Mutating a nanobody against a putative quinol monooxygenase

The target is a putative quinol monooxygenase from Shewanella, possibly one domain of it: MPKILLTGYIQFPQNTSDEDLACIRAELAIHSQLTLNEVGCIRFKVAQNIIDPLRFDVEETFIDKAAFECHQQRVKHSNWCKVSQSASRHYSTSEI

The starting nanobody, numbered sequentially like the target, is: QVKLQESGGGLVQPGESLTLSCAVSVRLSNIIAMGWYRQAPGKQREMVASISNEGNTYYLDSVKGRFTVSRDNTKNTVKLQMNSLKPEDTAIYYCNAALEERGWNKNYWGQGTQVTVSS

Predicted complex (target, then binder):
């Protein structure tokens, strides 16, 4: 079973307030903890971009497609999904 | 190297309270969040409660209003106050910490502490 690599970024709108951004960062911490503890999560990185604070750079690796799909189902119903719903997502996925 | 040490588990009667505590054996500067997972026999491990380095909290729906998570950032400790315990809360409770290390998020677990609520 090939591993799944997801790379890209999340972009929040220019009208995102500092208060909203603080909430986003706080919820990202919980999301990260949950993702790291999923059985099939190999590696996970989501980090606020140094130059653009409204951009979050993403790299995730899952053991197989089933694990990646389980992750997507959890995220769909997560507080992270709610807090981050204003963002656009710019991802590439590949098998490795 | 990095160790999480739980304490406070035990056997209690329904309606009683317990406080779980967890400490990191060394000071870590890049902790993202700390919290508690539990696993009952035959069930998947689930996050019970967590608190981020900025104070945002998460609670499993079935424990909201009964459990309170708190963190002492100066000591890198997390506590779980468990009130109004029910037999359904019987599980092994694991301390968990998520950290940022060398550009990657990483995850550490404690050994677990048994909480048993008699029926």
């Amino acid at each position: 079973m090939p591993k799944i690599l997801l790379t890209g970024y999340i972009q929040f709108p220019q009208n995102t307030s500092d208060e909203d951004l603080a909430c986003i960062r706080a919820e990202l911490a919980i999301h990260s903890q949950l993702t790291l503890n999923e059985v099939g999560c190999i590696r996970f990185k989501v980090a606020q971009n140094i130059i653009d604070p409204l951009r979050f750079d993403v790299e995730e690796t899952f053991i197989d497609k089933a694990a990646f799909e389980c992750h997507q189902q959890r995220v769909k119903h997560s507080n992270w999904c709610k807090v981050s719903q204003s963002a656009s997502r710019h991802y590439s996925t590949s098998e490795i | 190297q990095v160790k999480l040490q739980e304490s406070g588990g035990g056997l209690v009667q329904p309606g009683e309270s317990l406080t779980l505590s967890c400490a990191v054996s060394v000071r870590l500067s890049n902790i993202i969040a700390m919290g508690w997972y539990r696993q009952a026999p035959g069930k998947q491990r689930e996050m019970v409660a967590s608190i981020s380095n900025e104070g945002n909290t998460y609670y499993l729906d079935s424990v909201k209003g009964r459990f309170t998570v708190s963190r002492d950032n100066t000591k890198n400790t997390v506590k779980l106050q468990m009130n109004s315990l029910k037999p359904e809360d019987t599980a092994i409770y694991y301390c968990n910490a998520a950290l940022e290390e060398r550009g990657w998020n990483k995850n550490y677990w404690g050994q677990g502490t048994q909480v048993t609520v008699s029926s």

Every structure here is computed, and every statement about binding is a prediction drawn from a modelled interface, not a measurement.

Trial 1. We begin with Ala33Val, which puts a branched side chain into the nanobody's CDR1. The starting design has no reliable placement on the target, so the alanine has no partners we can name. The mutation is predicted to impair binding. The valine variant is just as hard to place, which leaves no contacts to explain the result, and we keep the alanine.

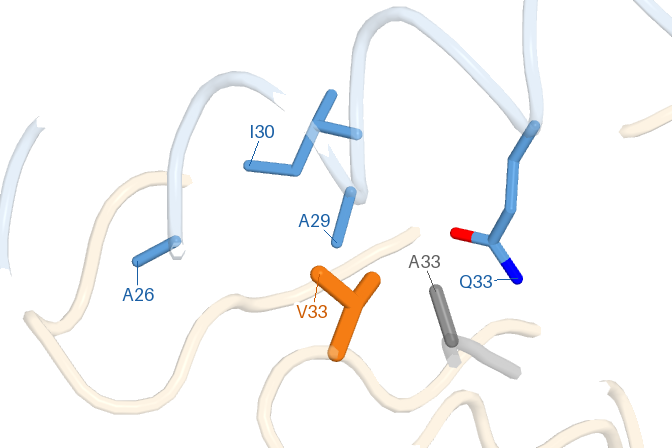
Ala33Val near target Ala26, Ala29, Ile30 and Gln33, with the old side chain in gray, the new one in orange and target residues in blue. Dashes in these pictures mark polar contacts in a single prediction; the description keeps to bonds found in a majority of the models.

Trial 2. Next is Lys106Val in CDR3, exchanging a long, positively charged side chain for a short hydrophobic one. The lysine has no known contacts either. This variant scores below the starting design. Its position on the target remains uncertain, so we cannot tell whether charge or shape matters, and Lys106 stays.

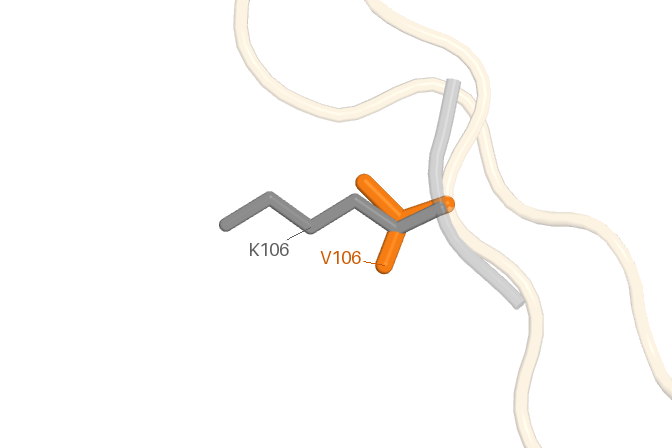
Lys106Val with the two designs superimposed and no target residue close enough to draw.

Trial 3. Back in CDR1, Met34Ser replaces a methionine with no established target partner by a small polar residue. By the model, the variant is less likely to bind. Again no dependable complex emerges. This position usually points into a nanobody's core, so serine may leave a cavity under the loop, but that is an inference from the fold alone. We keep the methionine.

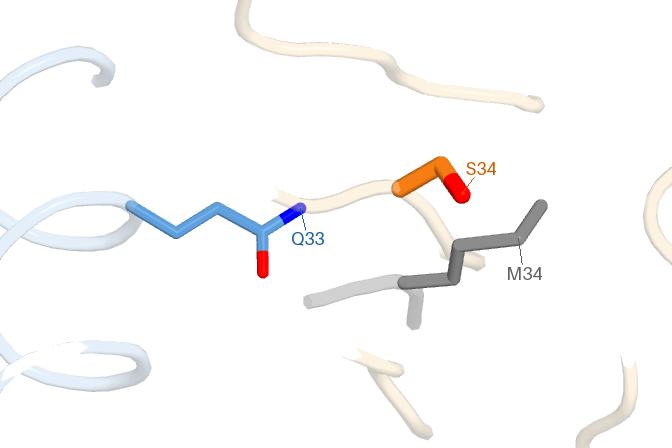
Met34Ser beside target Gln33.

Trial 4. Ala33Phe puts an aromatic ring on the CDR1 alanine, whose partners are still undefined. It comes out behind the starting design in the prediction. The model cannot settle on a complex, so there is no structural explanation, only the observation that both larger residues tried here so far fare worse than alanine.

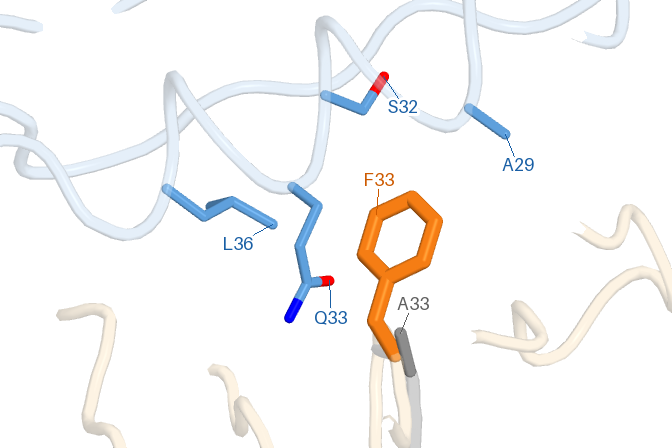
Ala33Phe with the two designs superimposed, shown with target Ala29, Ser32, Gln33 and Leu36.

Trial 5. Ala98Asp brings a negative charge into CDR3, at another alanine with no assignable contacts. The calculation disfavors it. The docking is still too uncertain to say what the aspartate meets, and the starting design remains the current lead.

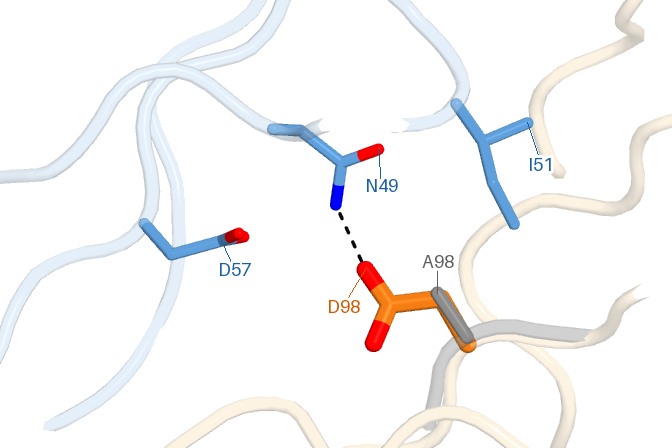
Ala98Asp with the two designs superimposed, shown with target Asn49, Ile51 and Asp57.

Trial 6. Ile32Leu, in CDR1, keeps the size and hydrophobicity of the side chain and moves its branch point away from the backbone. The isoleucine has no contacts we can trust. This mutation is predicted to improve binding, and the variant becomes the current lead. We now have a credible complex, with CDR1 against a target helix, although Leu32 itself only grazes target Ala29. So light a contact hardly explains the gain; perhaps leucine lets the loop take a more suitable shape.

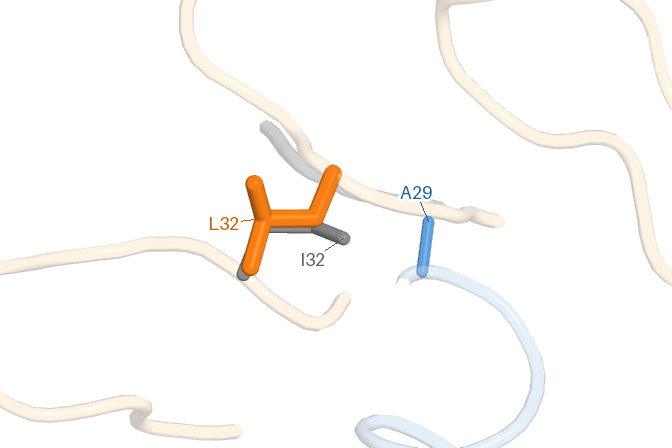
Ile32Leu beside target Ala29.

Trial 7. In the current lead, the nanobody's Ala33 rests against Ala29, Ile30 and Gln33 of the target helix. Ala33Arg puts a long, charged side chain in that spot. The variant scores far below the current lead, and the model no longer finds a reliable complex. The likely reason is space: the loop lies close enough for a methyl group to reach the helix, leaving little room for arginine. We keep Ala33.

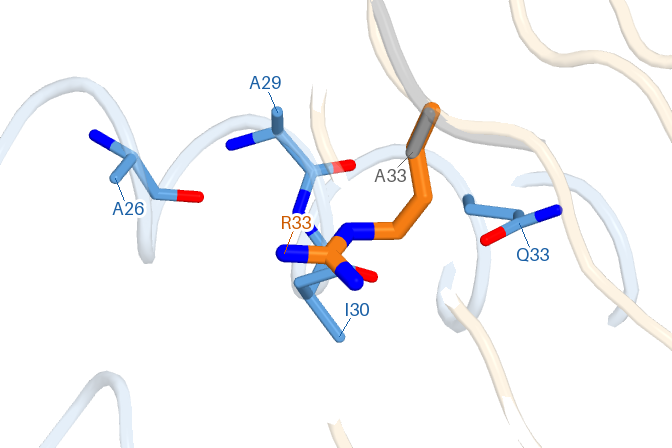
Ala33Arg with the two designs superimposed, shown with target Ala26, Ala29, Ile30 and Gln33.

Trial 8. Ala33Leu offers an uncharged, hydrophobic side chain to the same patch of target Ala29, Ile30 and Gln33. It is predicted to impair binding severely, and the defined placement disappears again. Since leucine suits the nonpolar part of this patch chemically, bulk is a better explanation than charge for the pattern at this position. The current lead is unchanged.

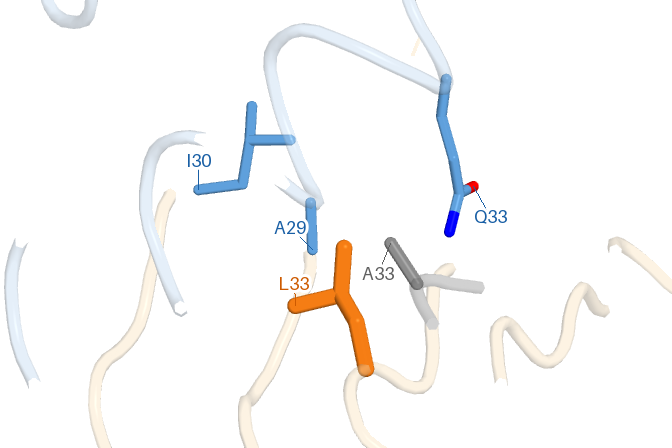
Ala33Leu with target Ala29, Ile30 and Gln33.

Trial 9. We turn to CDR3, where Trp104 lies against target Arg43, Phe44, Lys45 and Glu59. Trp104Asn replaces its large ring system with a small amide. The variant comes out far behind in the prediction, with no trustworthy arrangement on the target. Tryptophan can cover the nonpolar stems of long charged side chains, and asparagine probably offers too little surface for that. Trp104 is retained.

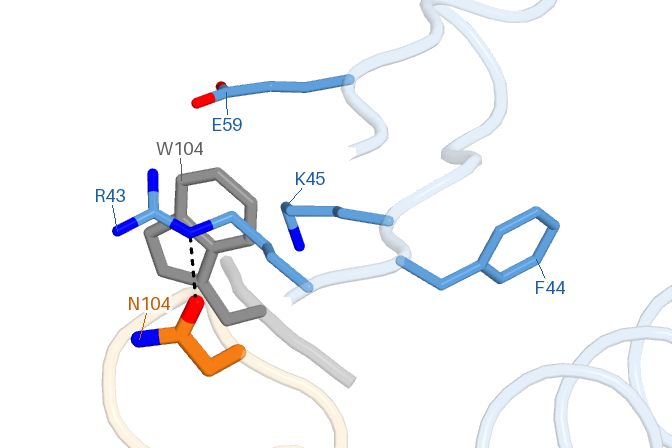
Trp104Asn with target Arg43, Phe44, Lys45 and Glu59.

Trial 10. Trp104Leu puts an aliphatic residue in place of the same tryptophan, next to target Arg43, Phe44, Lys45 and Glu59. By the model, this variant is much less likely to bind than the current lead, and it too cannot be placed reliably. Taken with the asparagine result, this suggests that hydrophobicity is not enough and that the broad, flat ring matters. The tryptophan stays.

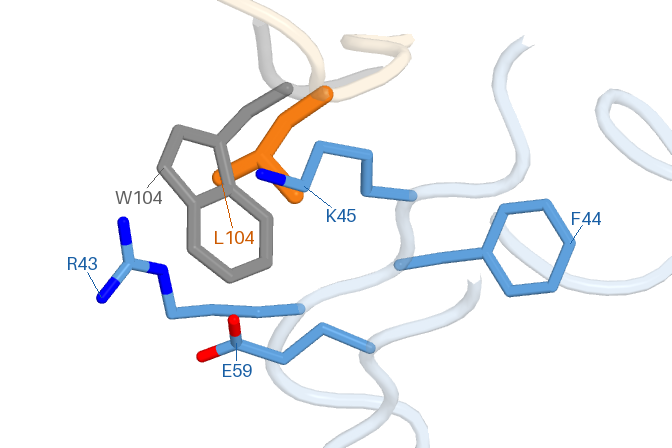
Trp104Leu with the two designs superimposed, shown with target Arg43, Phe44, Lys45 and Glu59.

Trial 11. The neighboring CDR3 residue, Asn105, touches target Leu36 and Phe44 and makes a backbone-to-backbone hydrogen bond with Phe44. The mutation is Asn105Leu, similar in size but nonpolar. The calculation strongly favors it, and it becomes the current lead. The nanobody shifts on the target. Leu105 now nestles against Leu28, Ala29 and Ser32 of the helix and Val46 of a strand, and its backbone hydrogen bond moves to Val46. This largely hydrophobic site between helix and strand plausibly suits leucine better than an amide. Elsewhere, the nanobody's Leu32 gains contact with target Arg25, framework Gln44 meets target Val39, and framework Arg45 forms a backbone hydrogen bond to target Asn37. Nanobody Asn56 leaves target Ala26, and Trp104 leaves target Arg43 and Phe44. The gain may therefore reflect the whole rearrangement.

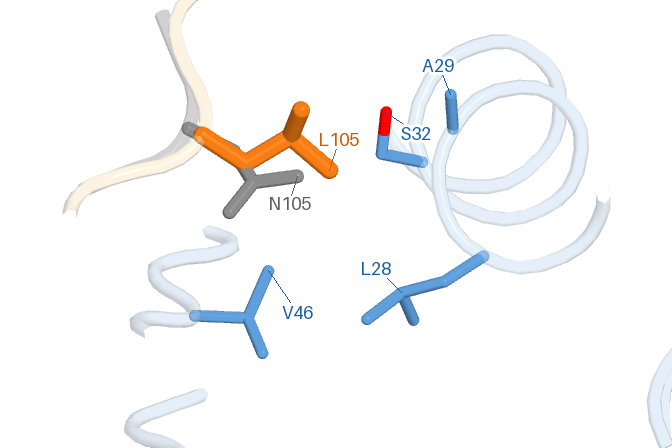
Asn105Leu with the two designs superimposed, shown with target Leu28, Ala29, Ser32 and Val46.

Trial 12. In CDR2, Asn56 forms a hydrogen bond to Glu27 on the target helix. Asn56Tyr substitutes a larger, aromatic residue that can also donate such a bond. The predicted result is a large impairment of binding, with no convincing complex left. Tyrosine carries its donor much farther from the backbone, so it may overshoot the glutamate or crowd the helix. We keep Asn56.

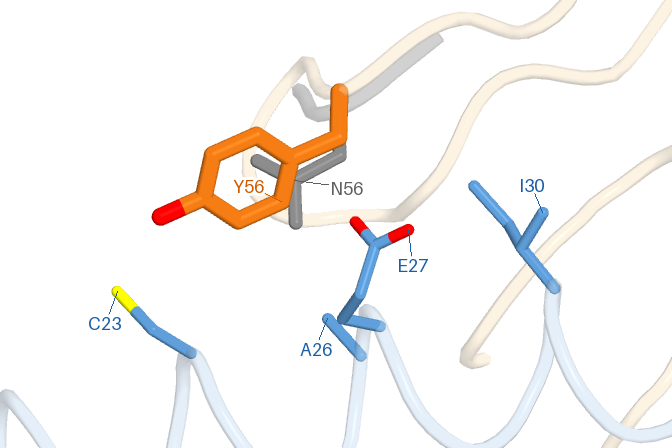
Asn56Tyr with target Cys23, Ala26, Glu27 and Ile30.

Trial 13. Three mutations arrive together: Leu32Glu in CDR1, and Glu100Trp and Asn107Thr in CDR3. Beforehand, Leu32 touches target Arg25 and Ala29, Glu100 forms a salt bridge with Arg25, and Asn107 hydrogen-bonds to target Ser32 and lies against Leu36. The combination scores above the current lead and takes its place. Glu32 now supplies the salt bridge to Arg25 while contacting target Ala26 and Ala29. Trp100 spreads across target Arg25 and Leu28 in the helix and Ala47, Gln48 and Phe56 in the strands. Thr107 only brushes Leu36, and the nanobody's Tyr37 and Ser52 lose side contacts with target Gln33 and Ile30, respectively. A reasonable reading is that the arginine keeps an acidic partner while a large ring covers new surface, but this trial cannot divide the credit among the three mutations.

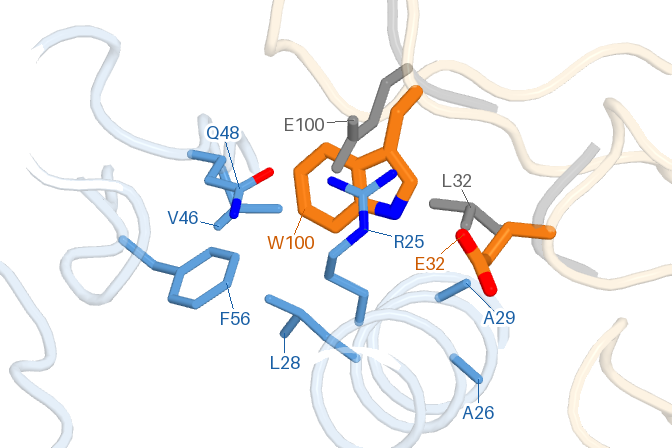
Glu100Trp and Leu32Glu with target Arg25, Ala26, Leu28, Ala29, Val46, Gln48 and Phe56.

Trial 14. Ser50, in CDR2, sits against target Ile30 and hydrogen-bonds to target Gln33. Ser50Lys makes it long and positively charged. The variant falls far behind the current lead in the prediction. Lysine touches both target residues but lacks the hydrogen bond. Nanobody Glu54 gains contact with target Cys23, and Tyr58 with target Glu27 and Ile30. However, the backbone hydrogen bonds from nanobody Ala33 to target Gln33 and from nanobody Arg45 to target Asn37 are lost, as is the contact of Gln44 with target Val39. The longer side chain seems to disturb how the nanobody sits along the helix, and we keep serine.

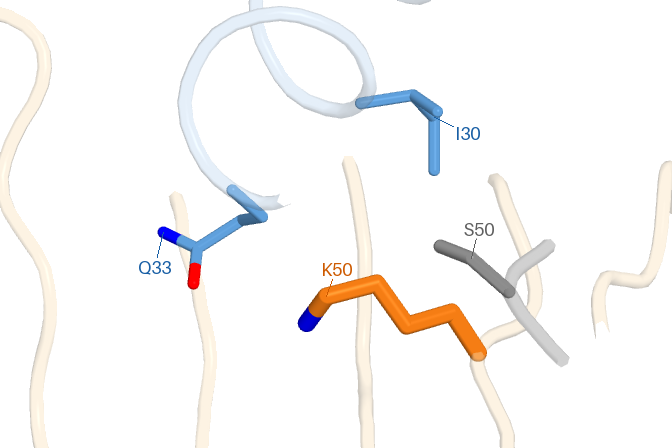
Ser50Lys with target Ile30 and Gln33.

Trial 15. Ser52Thr adds just a methyl group to a CDR2 serine that rests on target Ala26. By the model, binding becomes much less likely. Thr52 reaches both Ala26 and Ile30 of the target, nanobody Ala33 and Tyr58 also pick up Ile30, and Tyr58 bonds to target Glu27. Meanwhile, nanobody Ser50 loses Ile30, Glu54 loses Ala26, and Asn56 loses its hydrogen bond to Glu27. The branch may push a closely fitted loop out of position, although this exchange of contacts does not fully explain so large a drop. Ser52 stays.

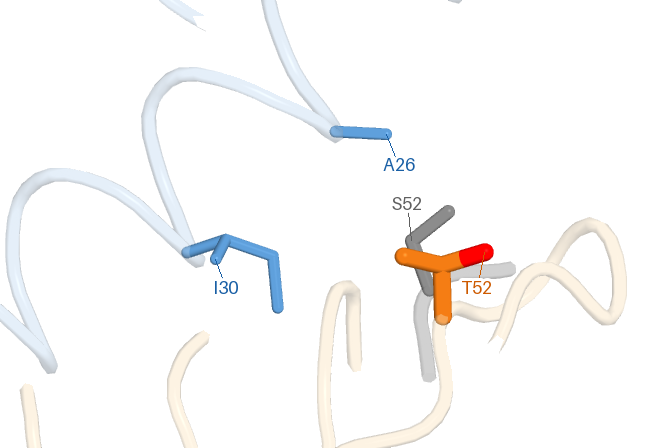
Ser52Thr with target Ala26 and Ile30.

Trial 16. Trp100Glu restores the original CDR3 residue while keeping Glu32 and Thr107. The tryptophan it replaces covers target Arg25, Leu28, Ala47, Gln48 and Phe56. The calculation heavily disfavors the mutation. Glu100 finds no stable partner, and nanobody Glu32 loses its contacts with target Arg25 and Ala26, including the salt bridge. New contacts from nanobody Ala33, Tyr37 and Asn56 to target Gln33, Asn37 and Ala26, respectively, do not compensate. This isolates Trp100 as important in the current lead, so we keep it. It probably both covers nonpolar surface and helps hold Glu32 against the arginine.

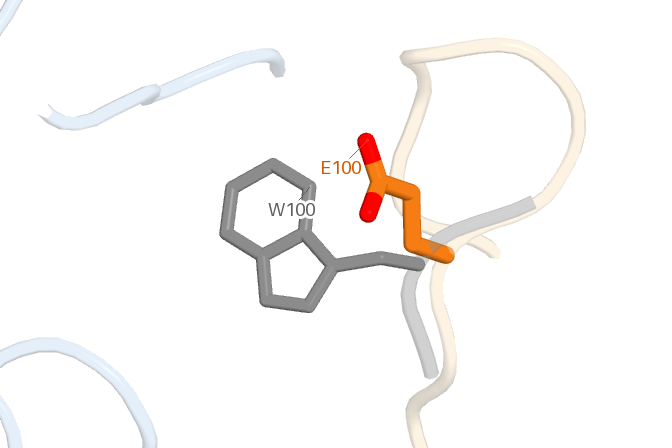
Trp100Glu with the two designs superimposed and no target residue close enough to draw.

Trial 17. We see Ala33Val again, now in a defined interface, where the CDR1 alanine touches target Ala29 and forms a backbone hydrogen bond to target Gln33. The variant scores below the current lead. Valine touches target Ala29 and Ile30, but the hydrogen bond is gone. Nanobody Glu32 gains a bond to the backbone of target Ala26, and Trp100 reaches target Val46. In CDR2, though, Ser50 loses target Ile30 and Gln33, and Ser52 loses Ala26. The extra bulk probably lifts the neighboring residues off the helix. Alanine stays, having outperformed every larger residue tried here.

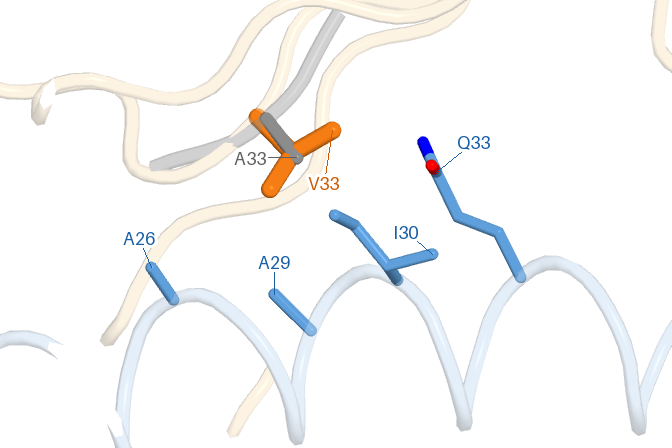
Ala33Val with target Ala26, Ala29, Ile30 and Gln33.

Trial 18. Ala97Asn places an amide at the base of CDR3, where the alanine makes only glancing contact with target Gln33. The mutation is predicted to impair binding. Asparagine gets no better hold on the glutamine. Nanobody Glu32 gains a hydrogen bond to the backbone of target Ala26, but nanobody Ala33 and Tyr37 both lose their hydrogen bonds with target Gln33. The larger residue may unsettle that polar network without adding to it, so we keep Ala97.

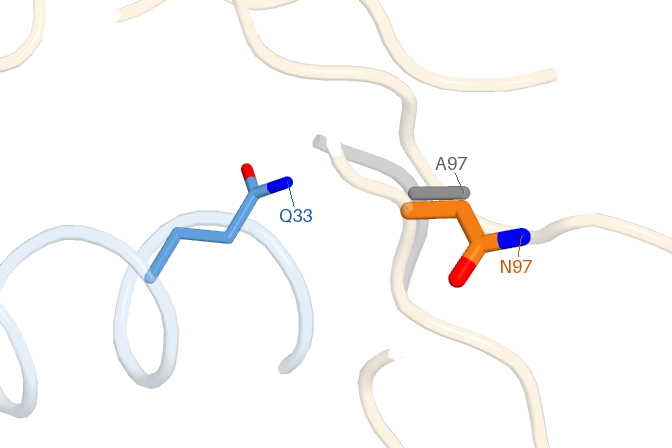
Ala97Asn beside target Gln33.

The best design overall is the one from trial 13. It differs from the start by Ile32Glu, Glu100Trp, Asn105Leu and Asn107Thr, comes out far ahead of it in the prediction, and has a confidently modelled interface.

Its sequence is: QVKLQESGGGLVQPGESLTLSCAVSVRLSNIEAMGWYRQAPGKQREMVASISNEGNTYYLDSVKGRFTVSRDNTKNTVKLQMNSLKPEDTAIYYCNAALWERGWLKTYWGQGTQVTVSS

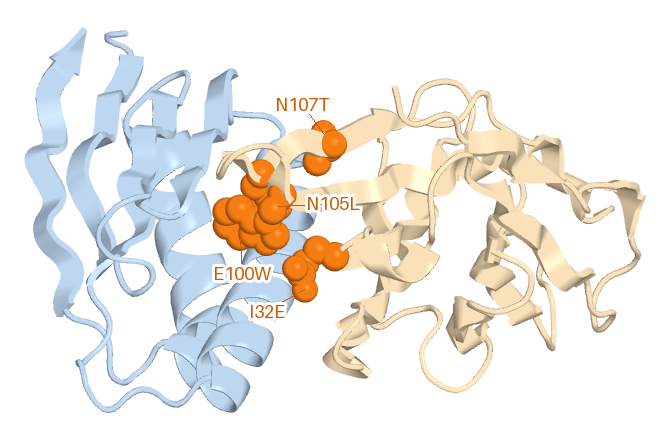
The final complex, with the target in pale blue, the nanobody in pale orange and the side chains that differ from the start as orange spheres.

So what does this target want? The predictions favor a binder that lies along the helix from Ala22 to Asn37 and reaches the neighboring strands with large hydrophobic side chains. In CDR3, that means tryptophan at 100, over target Leu28 and Phe56, and leucine at 105, between target Leu28 and Val46. Tryptophan at 104 lies along target Lys45 to Ala47, though its replacements were tested only before the nanobody shifted. The backbones of nanobody Gly103 and Leu105 pair with target Gln48 and Val46.

Along the helix, the predictions favor small residues and well-placed polar groups: alanine at nanobody positions 33 and 97, serine at 50 and 52, and asparagine at 56 facing target Glu27. Target Gln33 is a hub, hydrogen-bonded to nanobody Ala33, Tyr37, Ser50 and Asn96, while framework Gln44 and Arg45 hold target Val39 and Asn37. Glutamate at 32 gives target Arg25 a partner, although neither it nor Thr107 was tested alone. What the calculations disfavor is a smaller residue in place of either tryptophan, or added bulk where the nanobody meets the helix, even a single methyl group that makes new contacts of its own.